How can a binder grip a surface where acidic and basic side chains lie among aromatic rings? Polar groups give up water when buried and need new partners, while rings need close packing. This site on a cupin type-2 domain-containing protein, spread over strands and loops, poses both demands to a nanobody.

Target sequence: MPDNLFTALPALDPQAAEQFDDLLRRPGLRIERIVSSGQASPPDFWYDQDEGEWVVVLSGSAGLRLEHEAEPRVLRPGDHLDIPPNCRHRVEWTEAGVTTVWLAVFYDA

Starting nanobody: QLQLVESGGGLVQAGGSMRLSCAASRNKQFALMGWHRQAPGKQRELVAKIAFDEPEYADSVKGRFTISRDNTKNTVYLQMNSLKVEDTAVYYCAAGSGRSYFDYWGQGTQVTVSS

Here is the predicted structure of the unmutated complex.
Amino acid sequence: MPDNLFTALPALDPQAAEQFDDLLRRPGLRIERIVSSGQASPPDFWYDQDEGEWVVVLSGSAGLRLEHEAEPRVLRPGDHLDIPPNCRHRVEWTEAGVTTVWLAVFYDA
Amino acid sequence: QLQLVESGGGLVQAGGSMRLSCAASRNKQFALMGWHRQAPGKQRELVAKIAFDEPEYADSVKGRFTISRDNTKNTVYLQMNSLKVEDTAVYYCAAGSGRSYFDYWGQGTQVTVSS
């Protein structure tokens, strides 16, 4: 049976930490599954990564804010985004009451 | 260049306490901060990490060590209580821009616990 990104999902608990699973690691590349259930980035926190990040929402939905944009981007299943190195971003929301599954690919610039 | 600078190490008697501090040289937000240690002849091991405000500890230190952070000072702390000789090691500060990977490492500070 093939491995599946939708198995072993935690129960819905917005007070719990998001789940991060390291799926693949190679020089210059890593792939993570991220599981959210209503969590958001802490107030005034912005990610600022030396790696680029290509991310897709596979289920659920999220609002991802890029610092230079006035509004968050709404990502629904199948929506994806390339976040270049040092592009400041934050997760403003993930859909409450729903499991959101993200796949993130981090790559060297 | 961003640097992580540890302080607070030294010599302490078994049963004693010690607090390590680590500050970043530049104002950069980290999702992840933590402490690793390496005893002579052993591999470096995670001691404690804190992702945003959520701590996680190695089993060998749980209940004795407390990790905390001050985001306004870009500083992480390790309060070490009930120290044992086996806690003797070089302690390394580490930080990551994301929540799952340490991108930056300090040079380490020696902690020696005498019996």

All structures and effects here are computed predictions, judged at the interface, rather than measurements. Numbering is sequential along each chain and follows no antibody scheme. Each trial mutates the template, the best design so far, which changes only when a mutation is kept.

Problem: In the binder's CDR3, S97 hydrogen-bonds to the backbone of target D48 and lies against Q49. What does S97->R do?

Solution: Computed binding goes down sharply. No reliable pose emerges, perhaps because arginine is too long for a position so near the target backbone.

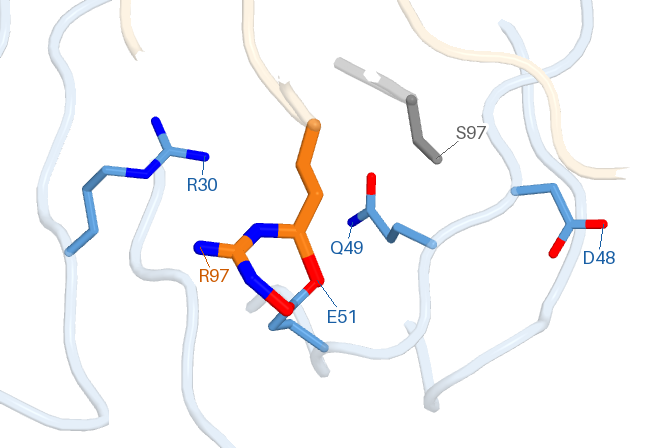
S97->R near target R30, D48, Q49 and E51, with the old side chain gray, the new one orange and target residues blue. Throughout, dashed lines are the polar contacts of just the one model drawn; a bond that most other predictions lack is treated as absent in the text.

Problem: Q29, in the binder's CDR1, hydrogen-bonds to the backbone of target D44 and W46 and rests on F45. How does Q29->Y fare?

Solution: It is far inferior by the score, and its placement is uncertain. Tyrosine probably cannot reproduce the bonds of an amide, which offers separate donor and acceptor groups.

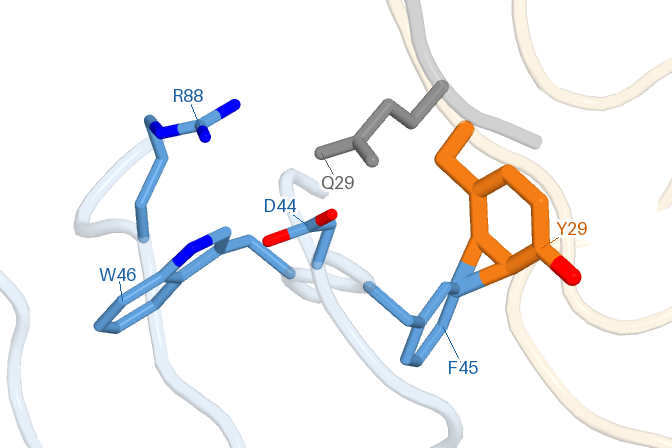
Q29->Y beside target D44, F45, W46 and R88.

Problem: The binder's F52, in CDR2, presses against target P42 and F45. What follows from F52->M?

Solution: The mutation is expected to hurt greatly. The complex has no dependable pose, suggesting that a flexible chain substitutes poorly for a flat ring against proline and phenylalanine.

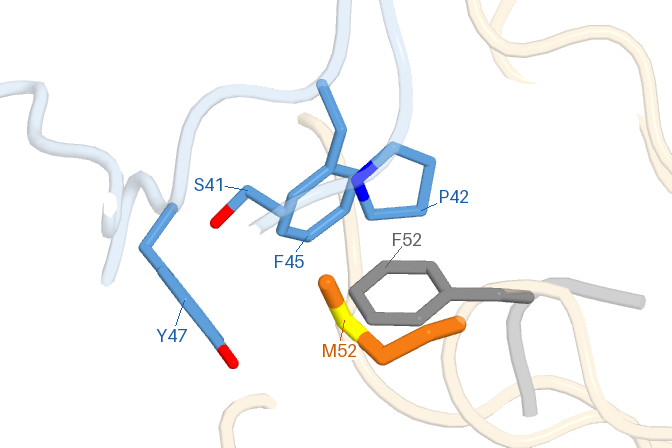
F52->M with target S41, P42, F45 and Y47.

Problem: In CDR3, binder R99 forms a salt bridge with target E18 and leans on F20. What about R99->K?

Solution: Computed binding is about level, so the template retains arginine. Lysine preserves both contacts, and binder K28 gains a salt bridge to target D50. Either long, positive side chain seems to serve.

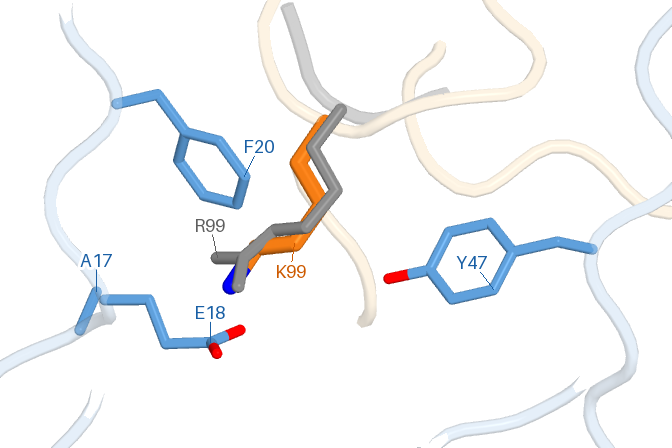
R99->K near target A17, E18, F20 and Y47.

Problem: Binder A31, in CDR1, sits against target F45. Does A31->V help or hurt?

Solution: It is expected to hurt badly. No trustworthy pose is found; there may be too little room for two more methyl groups.

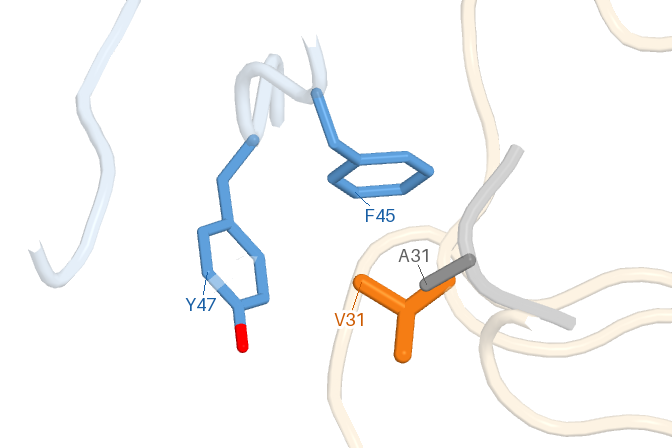
A31->V beside target F45 and Y47.

Problem: Binder Q29 contacts the target loop from D44 to W46. How does Q29->W compare?

Solution: Computed binding drops steeply, with no settled pose. Tryptophan can donate a hydrogen bond, but its bulky ring probably cannot match the amide's fit.

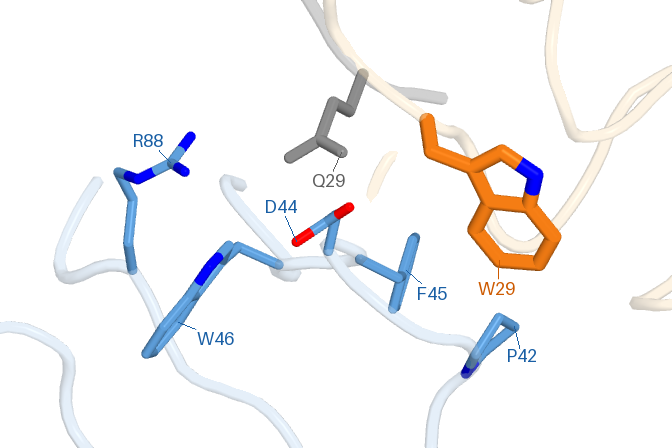
Q29->W among target P42, D44, F45, W46 and R88.

Problem: Binder S97 bonds to the target's D48 backbone and touches Q49. What happens with S97->A?

Solution: Computed binding goes up, and A97 enters the template. The hydrogen bond disappears while packing against Q49 remains. Given the arginine result, small size seems to matter, and the hydroxyl's bond may not repay the cost of shedding water.

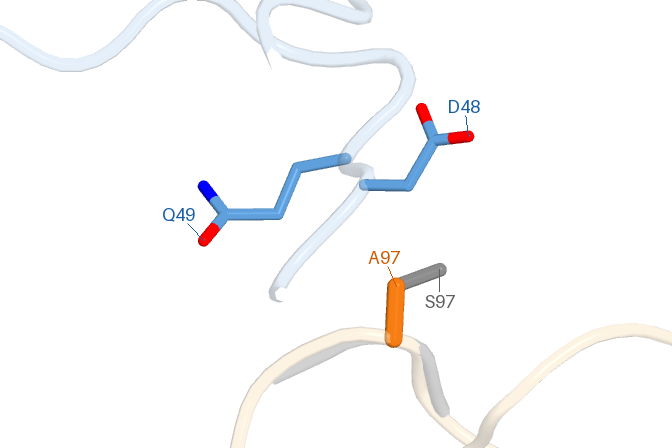
S97->A next to target D48 and Q49.

Problem: Binder S100, in CDR3, now touches target F20 and hydrogen-bonds to R30 and E32. What does S100->G do?

Solution: The variant is far inferior by the score. Glycine only grazes F20 and E32, and binder R99 loses packing against target Y47, although binder K28 pairs with target D50. This hydroxyl probably earns its place by linking two charged residues, and glycine may also loosen the loop.

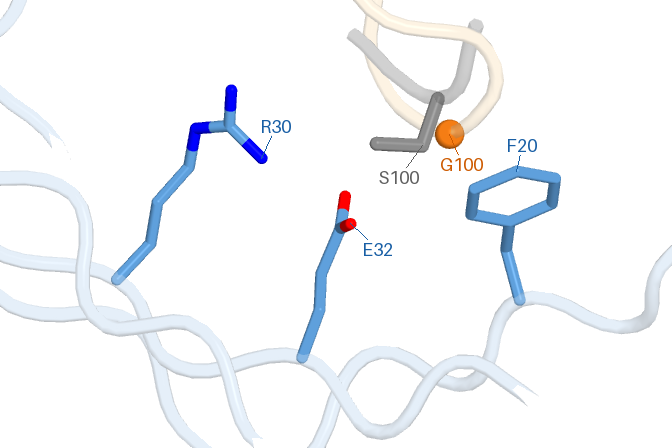
S100->G with target F20, R30 and E32.

Problem: The methyl of binder A31 meets target F45. How does A31->T fare?

Solution: Computed binding falls a long way, and the pose is unresolved. Threonine branches as valine does, so crowding is again a plausible cause.

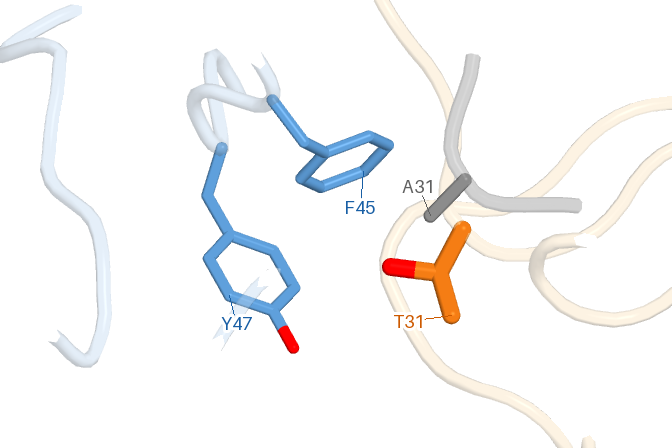
A31->T near target F45 and Y47.

Problem: In this template, binder F52 lies against target P42, F45 and Y47. What comes of F52->L?

Solution: It is expected to hurt severely. Leucine reaches the same residues, but the pose shifts. Binder R26 and K28 gain salt bridges to target D50, and binder D53 meets target P42. Meanwhile binder A31 and A97 lose their packing with target F45 and Q49, and binder R99 loses its bridge to target E18. The ring's shape may set the alignment of the whole interface.

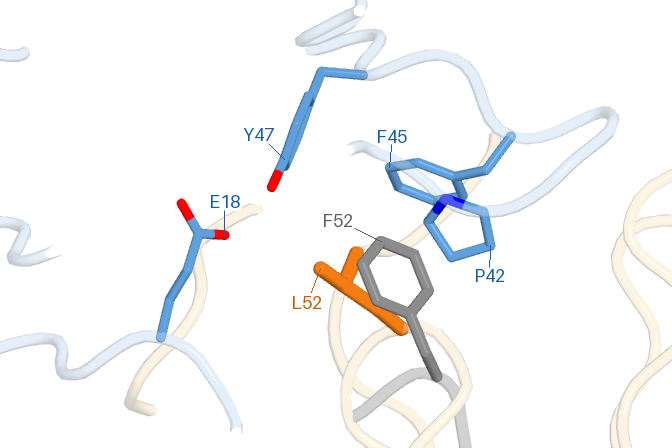
F52->L among target E18, P42, F45 and Y47.

Problem: Binder Q29 combines backbone bonds to target D44 and W46 with packing against F45. What is the effect of Q29->V?

Solution: By the score it is much inferior, and no credible pose results. Valine is compact but nonpolar, which suggests that bulk alone does not explain the earlier losses here.

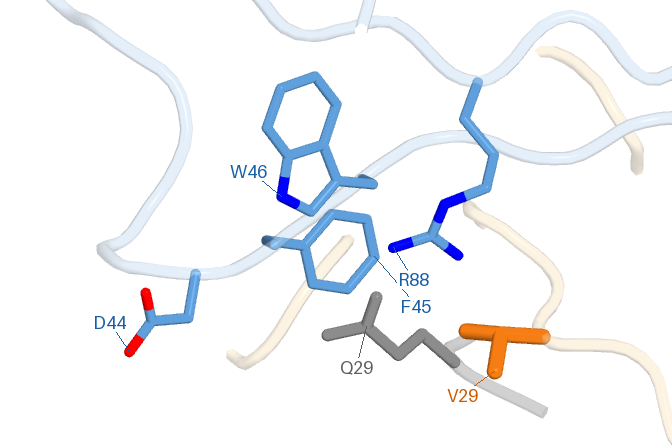
Q29->V beside target D44, F45, W46 and R88.

Problem: Binder Y101, in CDR3, rests on target R25 and R30. Which way does Y101->N move computed binding?

Solution: It goes up, and N101 is carried forward. Asparagine still lies against R30 and now hydrogen-bonds to R25. A compact acceptor plausibly suits these donor-rich arginines better than a large ring does.

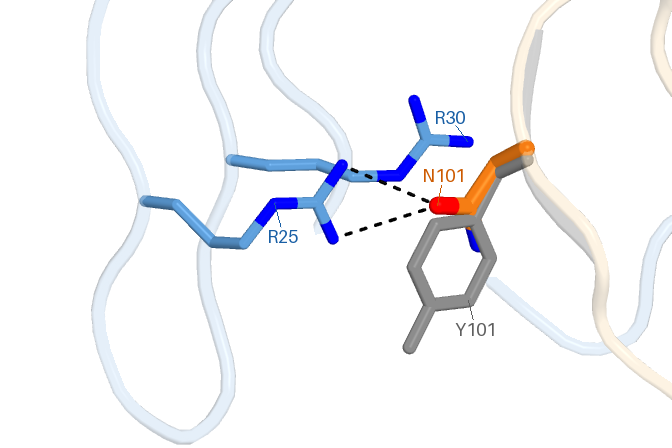
Y101->N with target R25 and R30.

Problem: Binder Q29 still touches target F45 and bonds to the backbone on either side. What does Q29->F do?

Solution: This mutation is expected to hurt greatly, and the binder cannot be placed with confidence. Any ring stacking apparently fails to make up for a side chain that cannot form those hydrogen bonds.

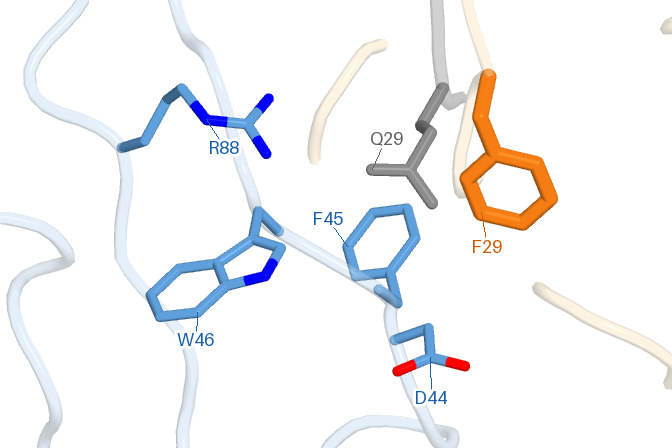
Q29->F, overlaid on the earlier design's pose, with target D44, F45, W46 and R88.

Problem: Binder G98, in CDR3, only brushes target Y47 and Q49. How does G98->T compare?

Solution: It is superior by the score and joins the template. Threonine nestles against target Q49 and F106, probably filling space that glycine leaves empty. It may also stiffen the loop.

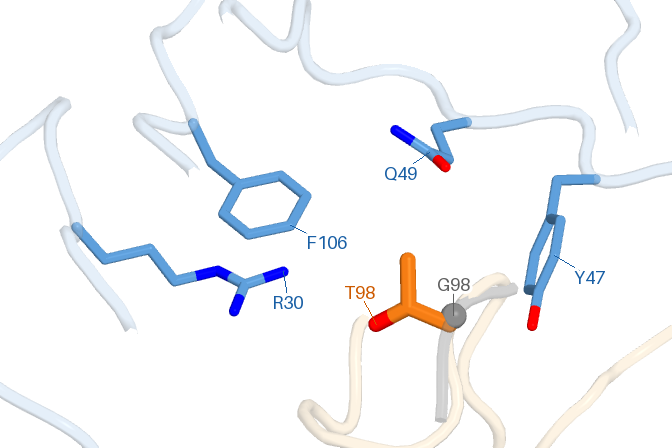
G98->T near target R30, Y47, Q49 and F106.

Problem: Binder E54, in CDR2, has no lasting contact with the target. What follows from E54->F?

Solution: The mutation is expected to help and is kept. The ring settles against target A16 and A17, likely extending the interface over a small nonpolar patch that offers a carboxylate little.

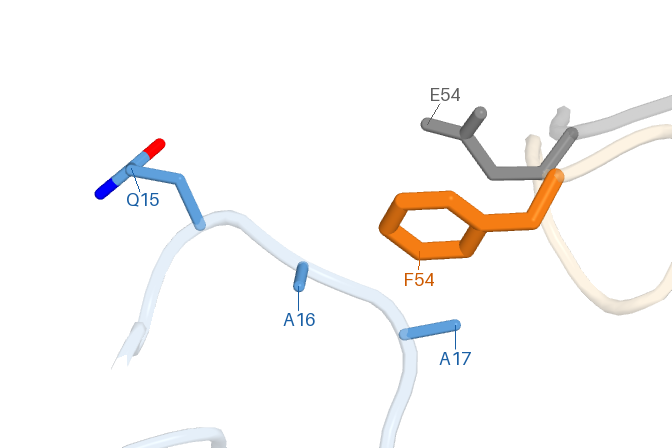
E54->F beside target Q15, A16 and A17.

Problem: The ring of binder F52 contacts target P42, F45 and Y47. What does adding a hydroxyl, F52->Y, do?

Solution: Computed binding goes down. Tyrosine stays against P42 and F45 but trades packing with Y47 for a hydrogen bond. The retained ring may explain why the loss is milder than with methionine or leucine, while burying the hydroxyl may cost more than its bond returns.

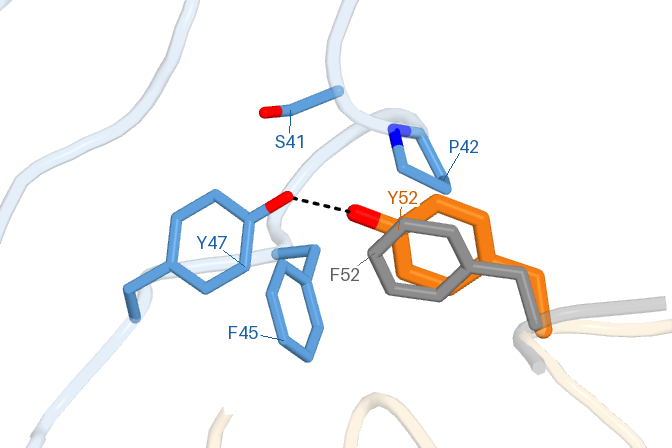
F52->Y with target S41, P42, F45 and Y47.

Problem: Binder R99 now lies along target E18 and F20, with a salt bridge to E18 and a hydrogen bond to Y47. How does R99->G fare?

Solution: It is inferior by the score. Glycine hardly reaches F20 and Y47, and the bridge is gone, though binder F54 picks up target Q15. Since lysine is tolerated, length and positive charge are probably what is missing.

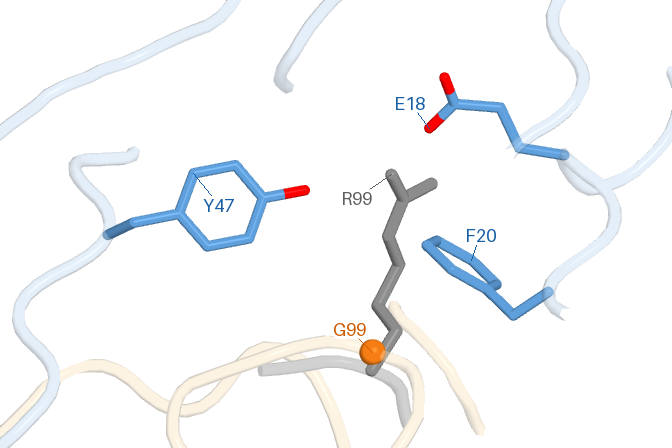
R99->G near target E18, F20 and Y47.

Problem: Binder A31 now makes only glancing contact with target F45 and Y47. What happens with A31->Y?

Solution: Computed binding goes down heavily. Tyrosine presses on both rings and binder R99 gains packing with target Y47, but binder F52 loses contact with that residue and binder S100 loses its bond to target R30. As with valine and threonine, extra bulk seems to disturb the surrounding fit.

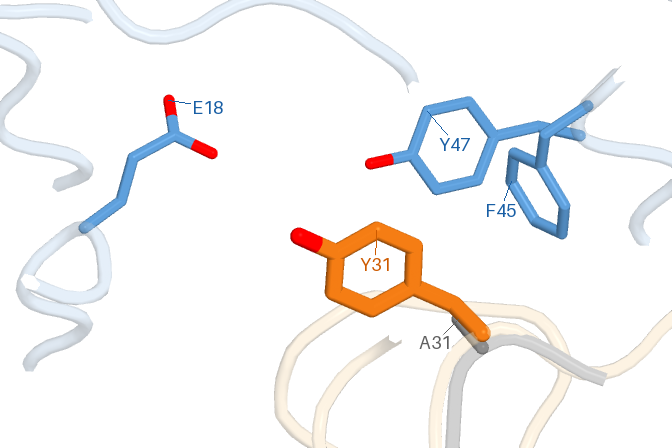
A31->Y beside target E18, F45 and Y47.

The best design overall is E54->F/S97->A/G98->T/Y101->N. It is far superior to the start by the score, and its interface is predicted with confidence.

Final nanobody: QLQLVESGGGLVQAGGSMRLSCAASRNKQFALMGWHRQAPGKQRELVAKIAFDFPEYADSVKGRFTISRDNTKNTVYLQMNSLKVEDTAVYYCAAGATRSNFDYWGQGTQVTVSS

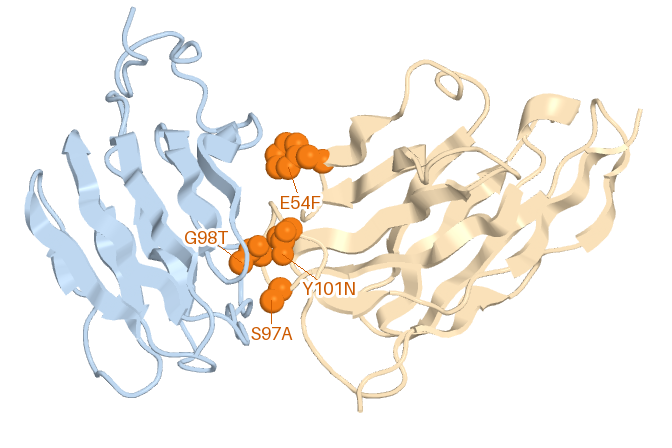
The whole final complex, with the target pale blue, the binder pale orange and side chains that differ from the start as orange spheres.

Against the target loop from P42 to Y47, the predictions favor a binder with glutamine at 29 to bond to the backbone, alanine at 31 to leave room, and phenylalanine at 52 to meet the proline and aromatic rings. Another phenylalanine at 54 covers target A16 and A17.

In CDR3, they favor a small alanine at 97 against target Q49, and threonine at 98, which meets target Q49 and F106 and in the final model also bonds to R30. They prefer a long, positive side chain at 99 for target E18 and F20, serine at 100 for target R30 and E32, and asparagine at 101 for target R25. Binder K28 and Y104 hydrogen-bond to the target's D48 backbone and to D50 respectively, and binder D103 sits near the like charge of target E51, but these positions are untested.

The predictions disfavor replacing the binder's amide at 29 with a ring or valine, enlarging 31, placing arginine at 97, removing or hydroxylating the ring at 52, and cutting 99 or 100 back to glycine.